# Reading an Antibody Interface on Aeromonas Glutamyl-tRNA Amidotransferase

The residue that gives this site its character is a glutamate. It sits in a loop between two helices, and in the starting model three side chains of the antibody's heavy chain gathered around it. The target was glutamyl-tRNA amidotransferase from Aeromonas, or possibly one domain of it. The binder was an antibody Fv, made of a heavy-chain variable domain (HC) and a light-chain variable domain (LC). Every structure and every binding effect described here was computed; nothing was measured.

Target sequence: MTELSLLARIKADLLTARKARQANVVSVLNPLVAEASAPGFNDGKRESTDAEVVKVINGFISGIDLCIEKSGGKANESQEFELSLLKQYLPELMPHEELNGIIDGIISKGGYSKISDMKSIMSDLSVHAGRFDGKAAGELVKKKLLGNK

Starting binder: VH: EVQLQESGPSLVKPSQTLSLTCSVTGDSISSRDWSWIRKFPGNKLEYMGYIFYDGFTRYHPSLKSRISITRDTSKNQHYLQLSSVTTEDTATYYCANKQYTYWGEGTLVTVSA VL: DIVLTQSPATLSVTPGDSVSLSCRASQSVSYNLHWYQQKSHESPRLLIKYATQLQSGIPSRFSGSGSGTDFTLSINSVETEDFGMYFCQQGFVLPPTFGGGTKLEIK

A model of the two together, with the target as the first chain:
Amino acid sequence: MTELSLLARIKADLLTARKARQANVVSVLNPLVAEASAPGFNDGKRESTDAEVVKVINGFISGIDLCIEKSGGKANESQEFELSLLKQYLPELMPHEELNGIIDGIISKGGYSKISDMKSIMSDLSVHAGRFDGKAAGELVKKKLLGNK
Amino acid sequence: EVQLQESGPSLVKPSQTLSLTCSVTGDSISSRDWSWIRKFPGNKLEYMGYIFYDGFTRYHPSLKSRISITRDTSKNQHYLQLSSVTTEDTATYYCANKQYTYWGEGTLVTVSA
Amino acid sequence: DIVLTQSPATLSVTPGDSVSLSCRASQSVSYNLHWYQQKSHESPRLLIKYATQLQSGIPSRFSGSGSGTDFTLSINSVETEDFGMYFCQQGFVLPPTFGGGTKLEIK
Repeated sequence: MTELSLLARIKADLLTARKARQANVVSVLNPLVAEASAPGFNDGKRESTDAEVVKVINGFISGIDLCIEKSGGKANESQEFELSLLKQYLPELMPHEELNGIIDGIISKGGYSKISDMKSIMSDLSVHAGRFDGKAAGELVKKKLLGNK
Repeated sequence: EVQLQESGPSLVKPSQTLSLTCSVTGDSISSRDWSWIRKFPGNKLEYMGYIFYDGFTRYHPSLKSRISITRDTSKNQHYLQLSSVTTEDTATYYCANKQYTYWGEGTLVTVSA
Repeated sequence: DIVLTQSPATLSVTPGDSVSLSCRASQSVSYNLHWYQQKSHESPRLLIKYATQLQSGIPSRFSGSGSGTDFTLSINSVETEDFGMYFCQQGFVLPPTFGGGTKLEIK
């Protein structure tokens, strides 16, 4: 028993927040635990993997970002708290040099060369979801496809 | 290997703005979340703030009114500004990643008239 | 803010001794407690993450235990390179806070 899974850490934090009556933390982590538990439960009642949990966390963050955008682009205090709490659970992104090499490998192995291949490249890259910034990866892929023309 | 180096003036007068630069080599600053920390005389460490890879910032509540953390991804640098300094801001200033696995060498800033 | 109290403030030992350093939080921090070493004129070095997770490159003589409010860093058979300051840090709630440190020194 040397390492807790990401889901187990979030569950422990939720329990701690409930005991401490930290309503703002509970309001974020309670629905997160519910959603993050589903992938593993629906697949043989196992614990969700860290990658599955990260995907759920990023979904929550994306939802908050969309709400901020629709409200004029300025986060309120509640949204800032929710974002900072969720982002604390995200792992470090892979180094840029590692991401660059993975993308190069995908392009080479798949024989990709055109902007129309972007969807396929991003799909192949998705096995590393949660370990790269999607916007930055898309820009890097685009640069590689256009710069090698 | 990721390396961080703080730079800036070692002496700042009271009421002025402290400005420091963290230069990062070995990785893009857009791949990580970053933090500024300071160590006061007497070995007290204090978190100052975070800047996330997407530019979102979060600050220590006691510093919120006078701190700014910014970045320039083209120079691979992030910056600390602390306004209205007093002698109580004298400390060694470190930059680090959010997980605190990489630290700069630290730079001593003395606030004195 | 969550206060972390480290004890003892100073621990004098002979190389080869085994030691335990204590960190106590003013309220539960779950497993979100981390340990750092800082030698003179050096930057802090992360040893243990999430109470028990030994970091890559850190000797196996270091180990961490505890959860909630009471945490321990253990060093089995102290070596001369281990002398210096040790800090704990909680990341459970913002702002993250650090303990005051324990100085490990040669007897």

Residues are numbered sequentially along each chain as shown, not by an antibody scheme.

The glutamate is Glu92 of the target. In the starting model, HC Arg32 formed a salt bridge with it, HC Asn97 hydrogen-bonded to it, and HC Gln99 packed against it. The second heavy-chain loop, CDR-H2, lay over the neighbouring helix, where HC Phe56 covered target residues Glu80, Leu83, Ser84 and Lys87. The light chain held a different helix, with LC Tyr50 on target Arg9 and LC Ser30 and LC Phe92 near target Asp13 and Thr16.

Each design below was compared with the reference, meaning the best design so far. A design predicted to bind better became the new reference; otherwise the reference stayed as it was.

## 1. LC L94Q

The first swap was in CDR-L3, the third light-chain loop. LC Leu94 only grazed target Ser84 and Gln88, two polar residues.

L94Q was predicted to render the binder more potent than the starting design, and it became the new reference. The glutamine still only grazed Ser84 and Gln88, while LC Thr52 now packed on target Met1. Direct contacts had hardly changed, so the likeliest inference is that a greasy leucine was a poor match for polar neighbours, and that removing it helped.

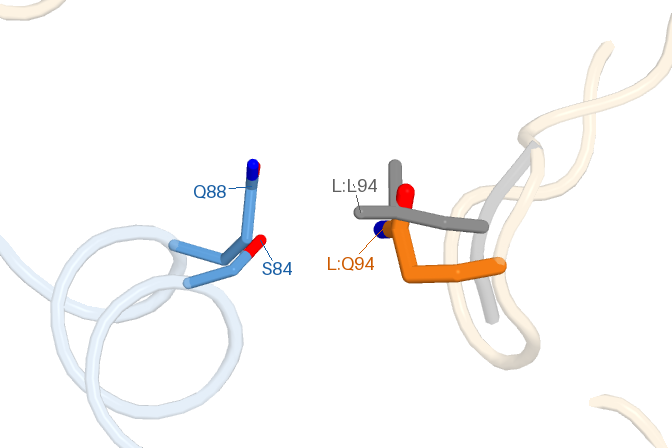
Close-up of LC L94Q beside target Ser84 and Gln88, with the old side chain in gray, the new one in orange and the target's residues in blue. Each close-up shows one of several predicted models, with close polar atoms joined by dashes; the text follows the consensus of the predictions, so the two can differ.

## 2. HC R32Y/HC F56Y/LC S30G

This design changed three places at once. HC Arg32 packed on Glu92 and formed a salt bridge with it. HC Phe56 packed on target Glu80, Leu83, Ser84 and Lys87. LC Ser30, in CDR-L1, hydrogen-bonded to Asp13 and packed on Asp13 and Thr16.

The triple variant was predicted to bind the target less tightly than the reference, which was kept. HC Tyr32 still packed on Glu92, but without the salt bridge. HC Tyr56 kept only Leu83 and Lys87, and LC Gly30 merely grazed Thr16. LC Tyr31 also lost its packing on target Leu4 and Ala12. The broad loss of contact probably explains the drop, but the three swaps cannot be separated here.

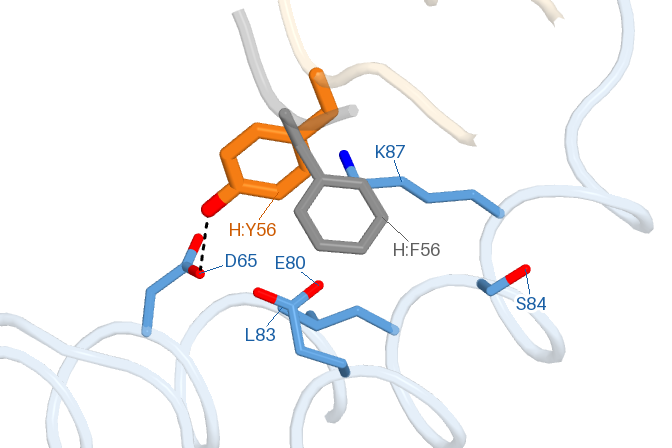
Close-up of HC F56Y with target Asp65, Glu80, Leu83, Ser84 and Lys87.

## 3. HC R32Y/HC Y50R/LC N32K

HC R32Y appeared again, with two new partners. HC Arg32 had its packing and salt bridge with Glu92, HC Tyr50 in CDR-H2 packed on target Gln88, and LC Asn32 in CDR-L1 only grazed Asp13.

With these three swaps in place, predicted binding fell by a large margin, and the reference stayed. HC Tyr32 packed on Glu92, HC Arg50 did no more than graze Gln88, and LC Lys32 formed a new salt bridge with Asp13. HC Lys98 and LC Gln94 picked up contacts too, while LC Ser30 stopped packing on Asp13. Losing the aromatic packing of HC Tyr50 is one candidate cause, but the contacts do not settle it. An added salt bridge clearly did not guarantee a better prediction.

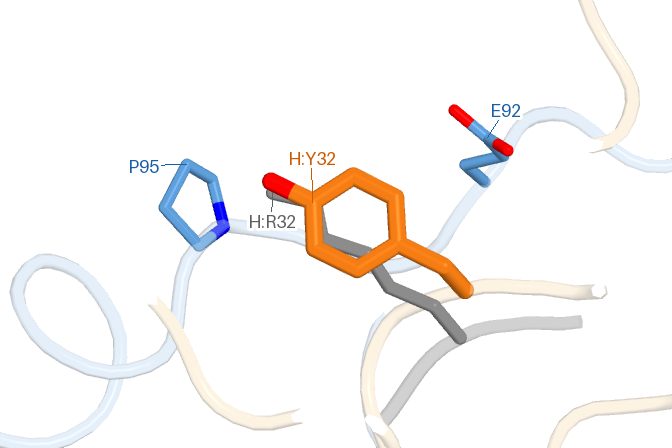
Close-up of HC R32Y with target Glu92 and Pro95.

## 4. HC K98E

HC Lys98 sits in CDR-H3, the third heavy-chain loop. Its side chain hydrogen-bonded to the backbone of target Lys87 and Leu90, close to where the two helices are joined.

The modelled complex suggested that K98E, versus the reference, greatly loosened binding, so the reference was retained. The model gave no reliable placement for the variant, and its new contacts therefore cannot be described. The swap reversed a charge, putting a negative side chain in a neighbourhood that already holds the acidic Glu92. Repulsion, together with the loss of the lysine's hydrogen bonds, is a reasonable inference.

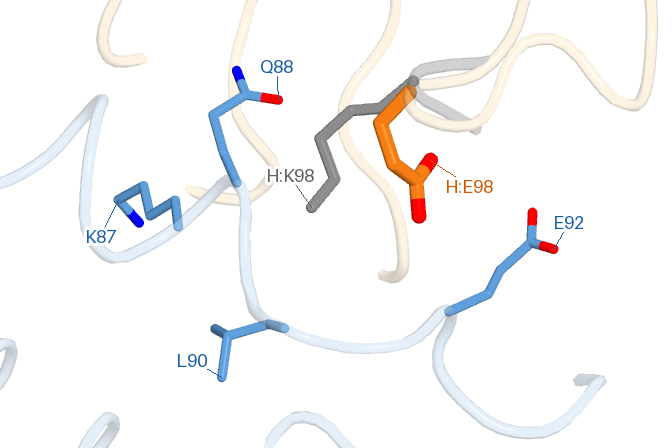
Close-up of HC K98E, laid onto the earlier design's pose, with target Lys87, Gln88, Leu90 and Glu92.

## 5. HC R32I

Here the arginine facing Glu92 was changed alone. HC Arg32 packed on Glu92 and formed a salt bridge with it; isoleucine has no charge with which to do the same.

Given R32I, the binder was expected to bind the target no differently, and the reference was unchanged. HC Ile32 still packed on Glu92. Elsewhere, HC Phe52 now packed on Leu90 and HC Arg58 formed a salt bridge with Glu80, though HC Asp27 came close to Glu97, which carries the same charge. The salt bridge at position 32 seems to have added little overall, or its loss was offset by these shifts.

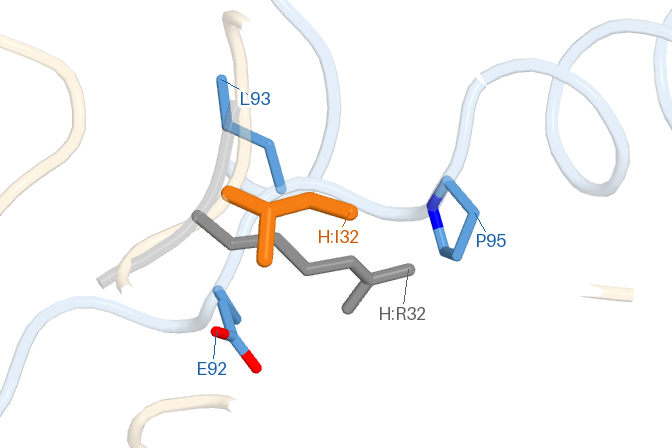
Close-up of HC R32I with target Glu92, Leu93 and Pro95.

## 6. HC Y53H

HC Tyr53, in CDR-H2, packed on target Asp133, away from the centre of the site.

Y53H was predicted to leave the binder about as potent as the reference, which stayed in place. HC His53 made no steady contact with the target, and LC Thr52 lost its packing on Met1. The simplest inference is that the tyrosine's contact with Asp133 had been worth little.

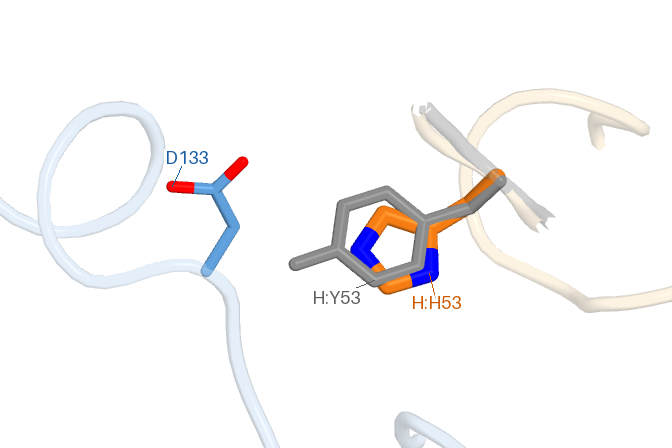
Close-up of HC Y53H with target Asp133.

## 7. LC Y50L

LC Tyr50, in CDR-L2, did two things at target Arg9: it hydrogen-bonded to the arginine and packed against it.

This variant was predicted to bind the target less tightly than the reference, so the swap was not carried forward. LC Leu50 still packed on Arg9, but the hydrogen bond was gone. Leucine has no polar group in its side chain, so it could cover the arginine without satisfying it, which probably accounts for the loss.

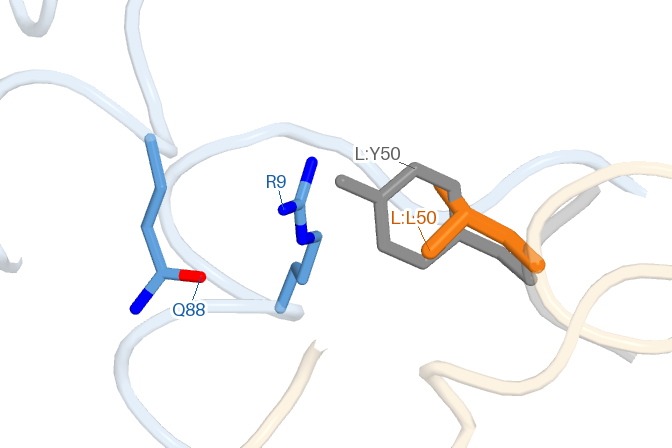
Close-up of LC Y50L with target Arg9 and Gln88.

## 8. LC F92Y

LC Phe92, in CDR-L3, packed on target Asp13, Thr16 and Ala17. The swap to tyrosine kept the aromatic ring and added a hydroxyl group.

With F92Y in place, predicted binding rose, and this design became the new reference. LC Tyr92 still packed on Asp13 and Thr16, and its side chain now hydrogen-bonded to Gln22 and to the backbone of Ala17. HC Arg58 also gained a salt bridge with Glu80 and LC Gln94 a hydrogen bond to Ser84, while HC Tyr53 no longer packed on Asp133. The added hydroxyl probably helped by meeting polar groups that phenylalanine could only sit beside.

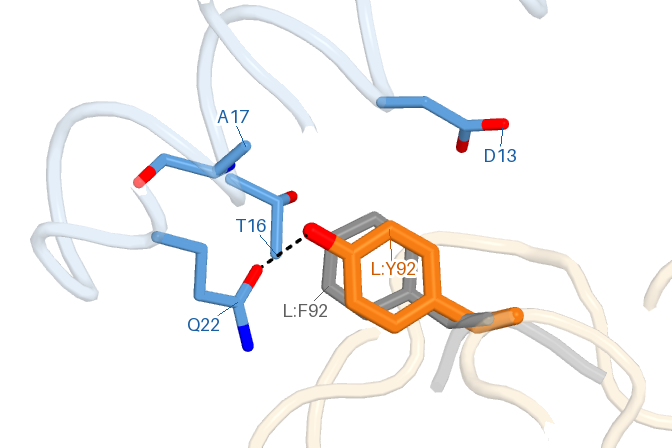
Close-up of LC F92Y with target Asp13, Thr16, Ala17 and Gln22.

## 9. HC Q99N

HC Gln99, in CDR-H3, packed on Glu92. Asparagine carries the same amide group on a side chain one carbon shorter.

The modelled complex suggested that Q99N did not change binding versus the reference, which was kept. HC Asn99 packed on Glu92 just as the glutamine had. With the chemistry and the contact both preserved, a level result is unsurprising.

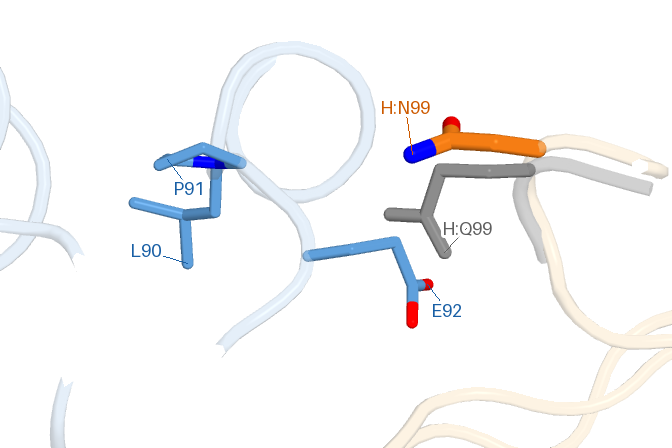
Close-up of HC Q99N with target Leu90, Pro91 and Glu92.

## 10. HC S31R/HC Y53K/HC Q99N

This design combined Q99N with two other heavy-chain swaps. HC Ser31, in CDR-H1, only grazed target Leu93. HC Tyr53 had no steady contact in this reference, and HC Gln99 packed on Glu92.

Given all three, the binder was expected to bind the target better, and the design became the new reference. HC Arg31 packed on Leu93, and its side chain hydrogen-bonded to the backbone of Met94. HC Lys53 still touched nothing steadily, and HC Asn99 kept its packing on Glu92. HC Asp33 now lay near Glu92, a pairing of like charges that looks unfavourable. Q99N alone had been neutral against the same reference, and the new contacts point towards the longer, polar reach of HC Arg31. Y53K was never tested alone, however, so the credit remains unassigned.

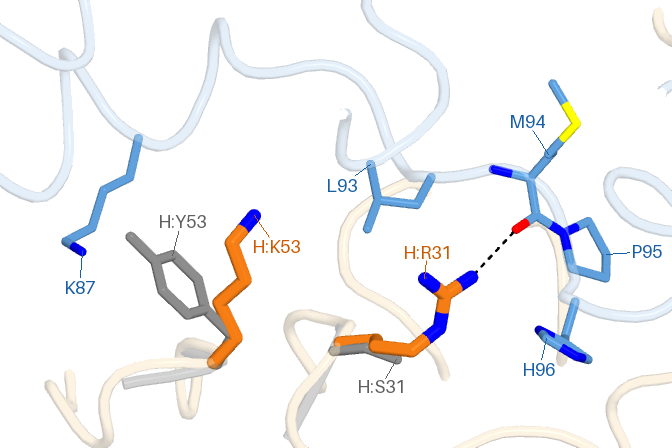
Close-up of HC S31R and HC Y53K with target Lys87, Leu93, Met94, Pro95 and His96.

## 11. HC R32Y

This swap had appeared twice in combinations and was now tested alone. In the current reference, HC Arg32 formed a salt bridge with Glu92, and its side chain hydrogen-bonded to the backbone of Leu93.

R32Y was predicted to make the binder neither more nor less potent, and the reference stayed. HC Tyr32 only grazed Glu92, Leu93 and Pro95. HC Asp27 and HC Arg31 both moved onto His96, while HC Arg31 gave up its packing on Leu93, HC Lys64 its salt bridge with Glu80, and LC Gln94 its hydrogen bond to Ser84. Gains and losses may have cancelled out.

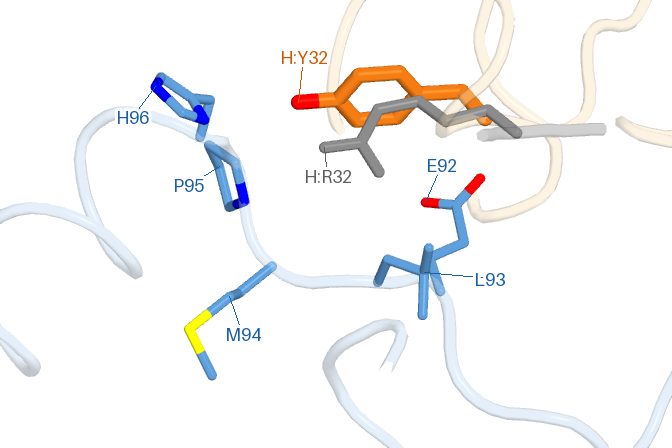
Close-up of HC R32Y with target Glu92, Leu93, Met94, Pro95 and His96.

## 12. LC Q94G

LC Gln94 hydrogen-bonded to Ser84 in this reference. Glycine removed the side chain altogether.

The variant was predicted to bind about as tightly as the reference, which was not replaced. LC Gly94 had no steady contact. LC Val93 now packed on target Val25, while LC Ser30 and LC Tyr92 lost their packing on Thr16 and Gln22 respectively. The hydrogen bond to Ser84 was apparently worth little, which fits the earlier inference that losing leucine here mattered more than gaining glutamine.

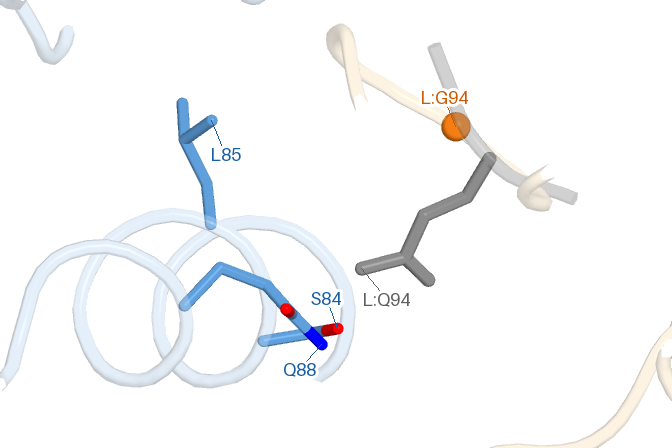
Close-up of LC Q94G with target Ser84, Leu85 and Gln88.

## 13. LC V93N

LC Val93, next to LC Tyr92 in CDR-L3, only grazed Gln22.

With V93N in place, predicted binding stayed level, and the reference was kept. LC Asn93 formed a hydrogen bond with Gln22. LC Tyr92 already hydrogen-bonded to that residue in the reference, so a second polar partner may have been redundant.

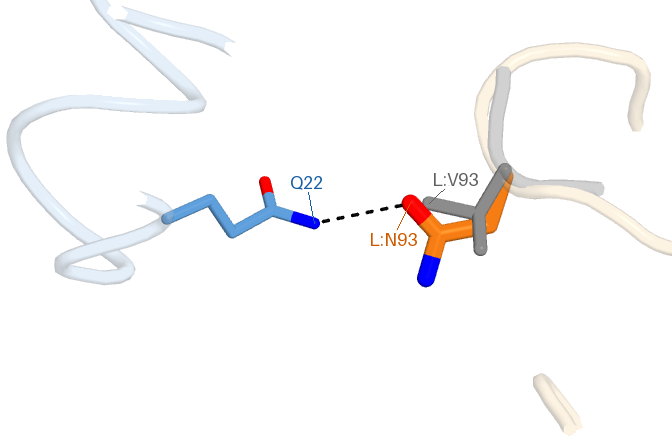
Close-up of LC V93N with target Gln22.

## 14. LC T52Q

LC Thr52, in CDR-L2, grazed Met1 and Thr2 at the very start of the target chain.

The modelled complex suggested no change in binding versus the reference, which stayed. LC Gln52 merely grazed Thr2, and HC Lys64 lost its salt bridge with Glu80. A longer polar side chain evidently found no firm partner here.

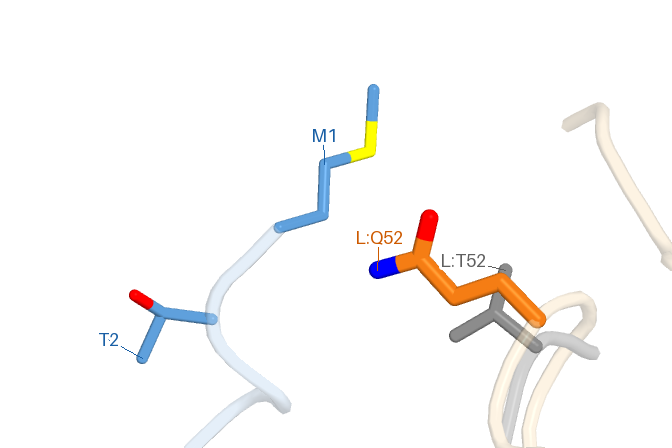
Close-up of LC T52Q with target Met1 and Thr2.

## 15. LC S28N

LC Ser28, in CDR-L1, only grazed Thr16.

Given S28N, the binder was expected to bind the target no differently, so the reference was again unchanged. LC Asn28 packed on Thr16, and HC Arg58 packed on Glu80. The larger side chain made more contact, but at a spot where contact seems to count for little.

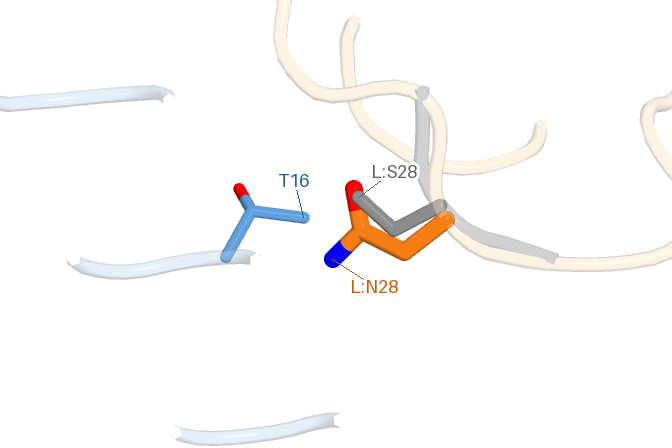
Close-up of LC S28N with target Thr16.

## The best design

The overall best was the design that introduced HC S31R/HC Y53K/HC Q99N, on top of LC L94Q and LC F92Y. It was predicted to bind far better than the starting binder.

Final binder: VH: EVQLQESGPSLVKPSQTLSLTCSVTGDSISRRDWSWIRKFPGNKLEYMGYIFKDGFTRYHPSLKSRISITRDTSKNQHYLQLSSVTTEDTATYYCANKNYTYWGEGTLVTVSA VL: DIVLTQSPATLSVTPGDSVSLSCRASQSVSYNLHWYQQKSHESPRLLIKYATQLQSGIPSRFSGSGSGTDFTLSINSVETEDFGMYFCQQGYVQPPTFGGGTKLEIK

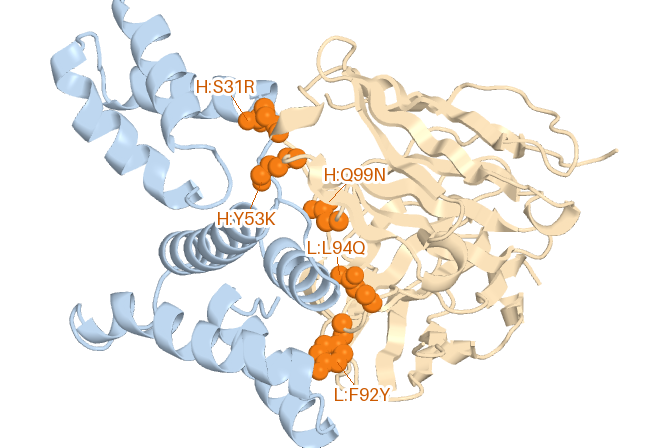
The whole final complex, with the target in pale blue, the binder in pale orange and the side chains that differ from the start as orange spheres.

## What this target wants from a binder

The predictions favored a binder that grips two helices and the loop holding Glu92. On the light chain, position 50 wanted a tyrosine that could both pack on Arg9 and hydrogen-bond to it; leucine did only the first. Position 92 favored an aromatic ring with a hydroxyl, able to reach Gln22 and the backbone of Ala17. Position 94 did better without leucine, and glutamine and glycine served about equally well.

On the heavy chain, position 98 called for lysine, and reversing its charge was the clearest thing to avoid. Position 31 probably benefits from arginine beside Leu93 and Met94, though that swap was only tested in company. An aromatic residue at position 50, phenylalanine at 56 and a serine at LC 30 are sensible to keep, but the evidence again comes from combined swaps.

Other positions were forgiving. HC 32 accepted isoleucine or tyrosine despite losing its salt bridge with Glu92, HC 99 accepted glutamine or asparagine, and HC 53 lost nothing when tyrosine became histidine. The wider lesson is that a new contact in a model is not in itself an improvement. Extra hydrogen bonds and salt bridges sometimes came with level or worse predictions, so each is best judged by what it replaces and what shifts around it.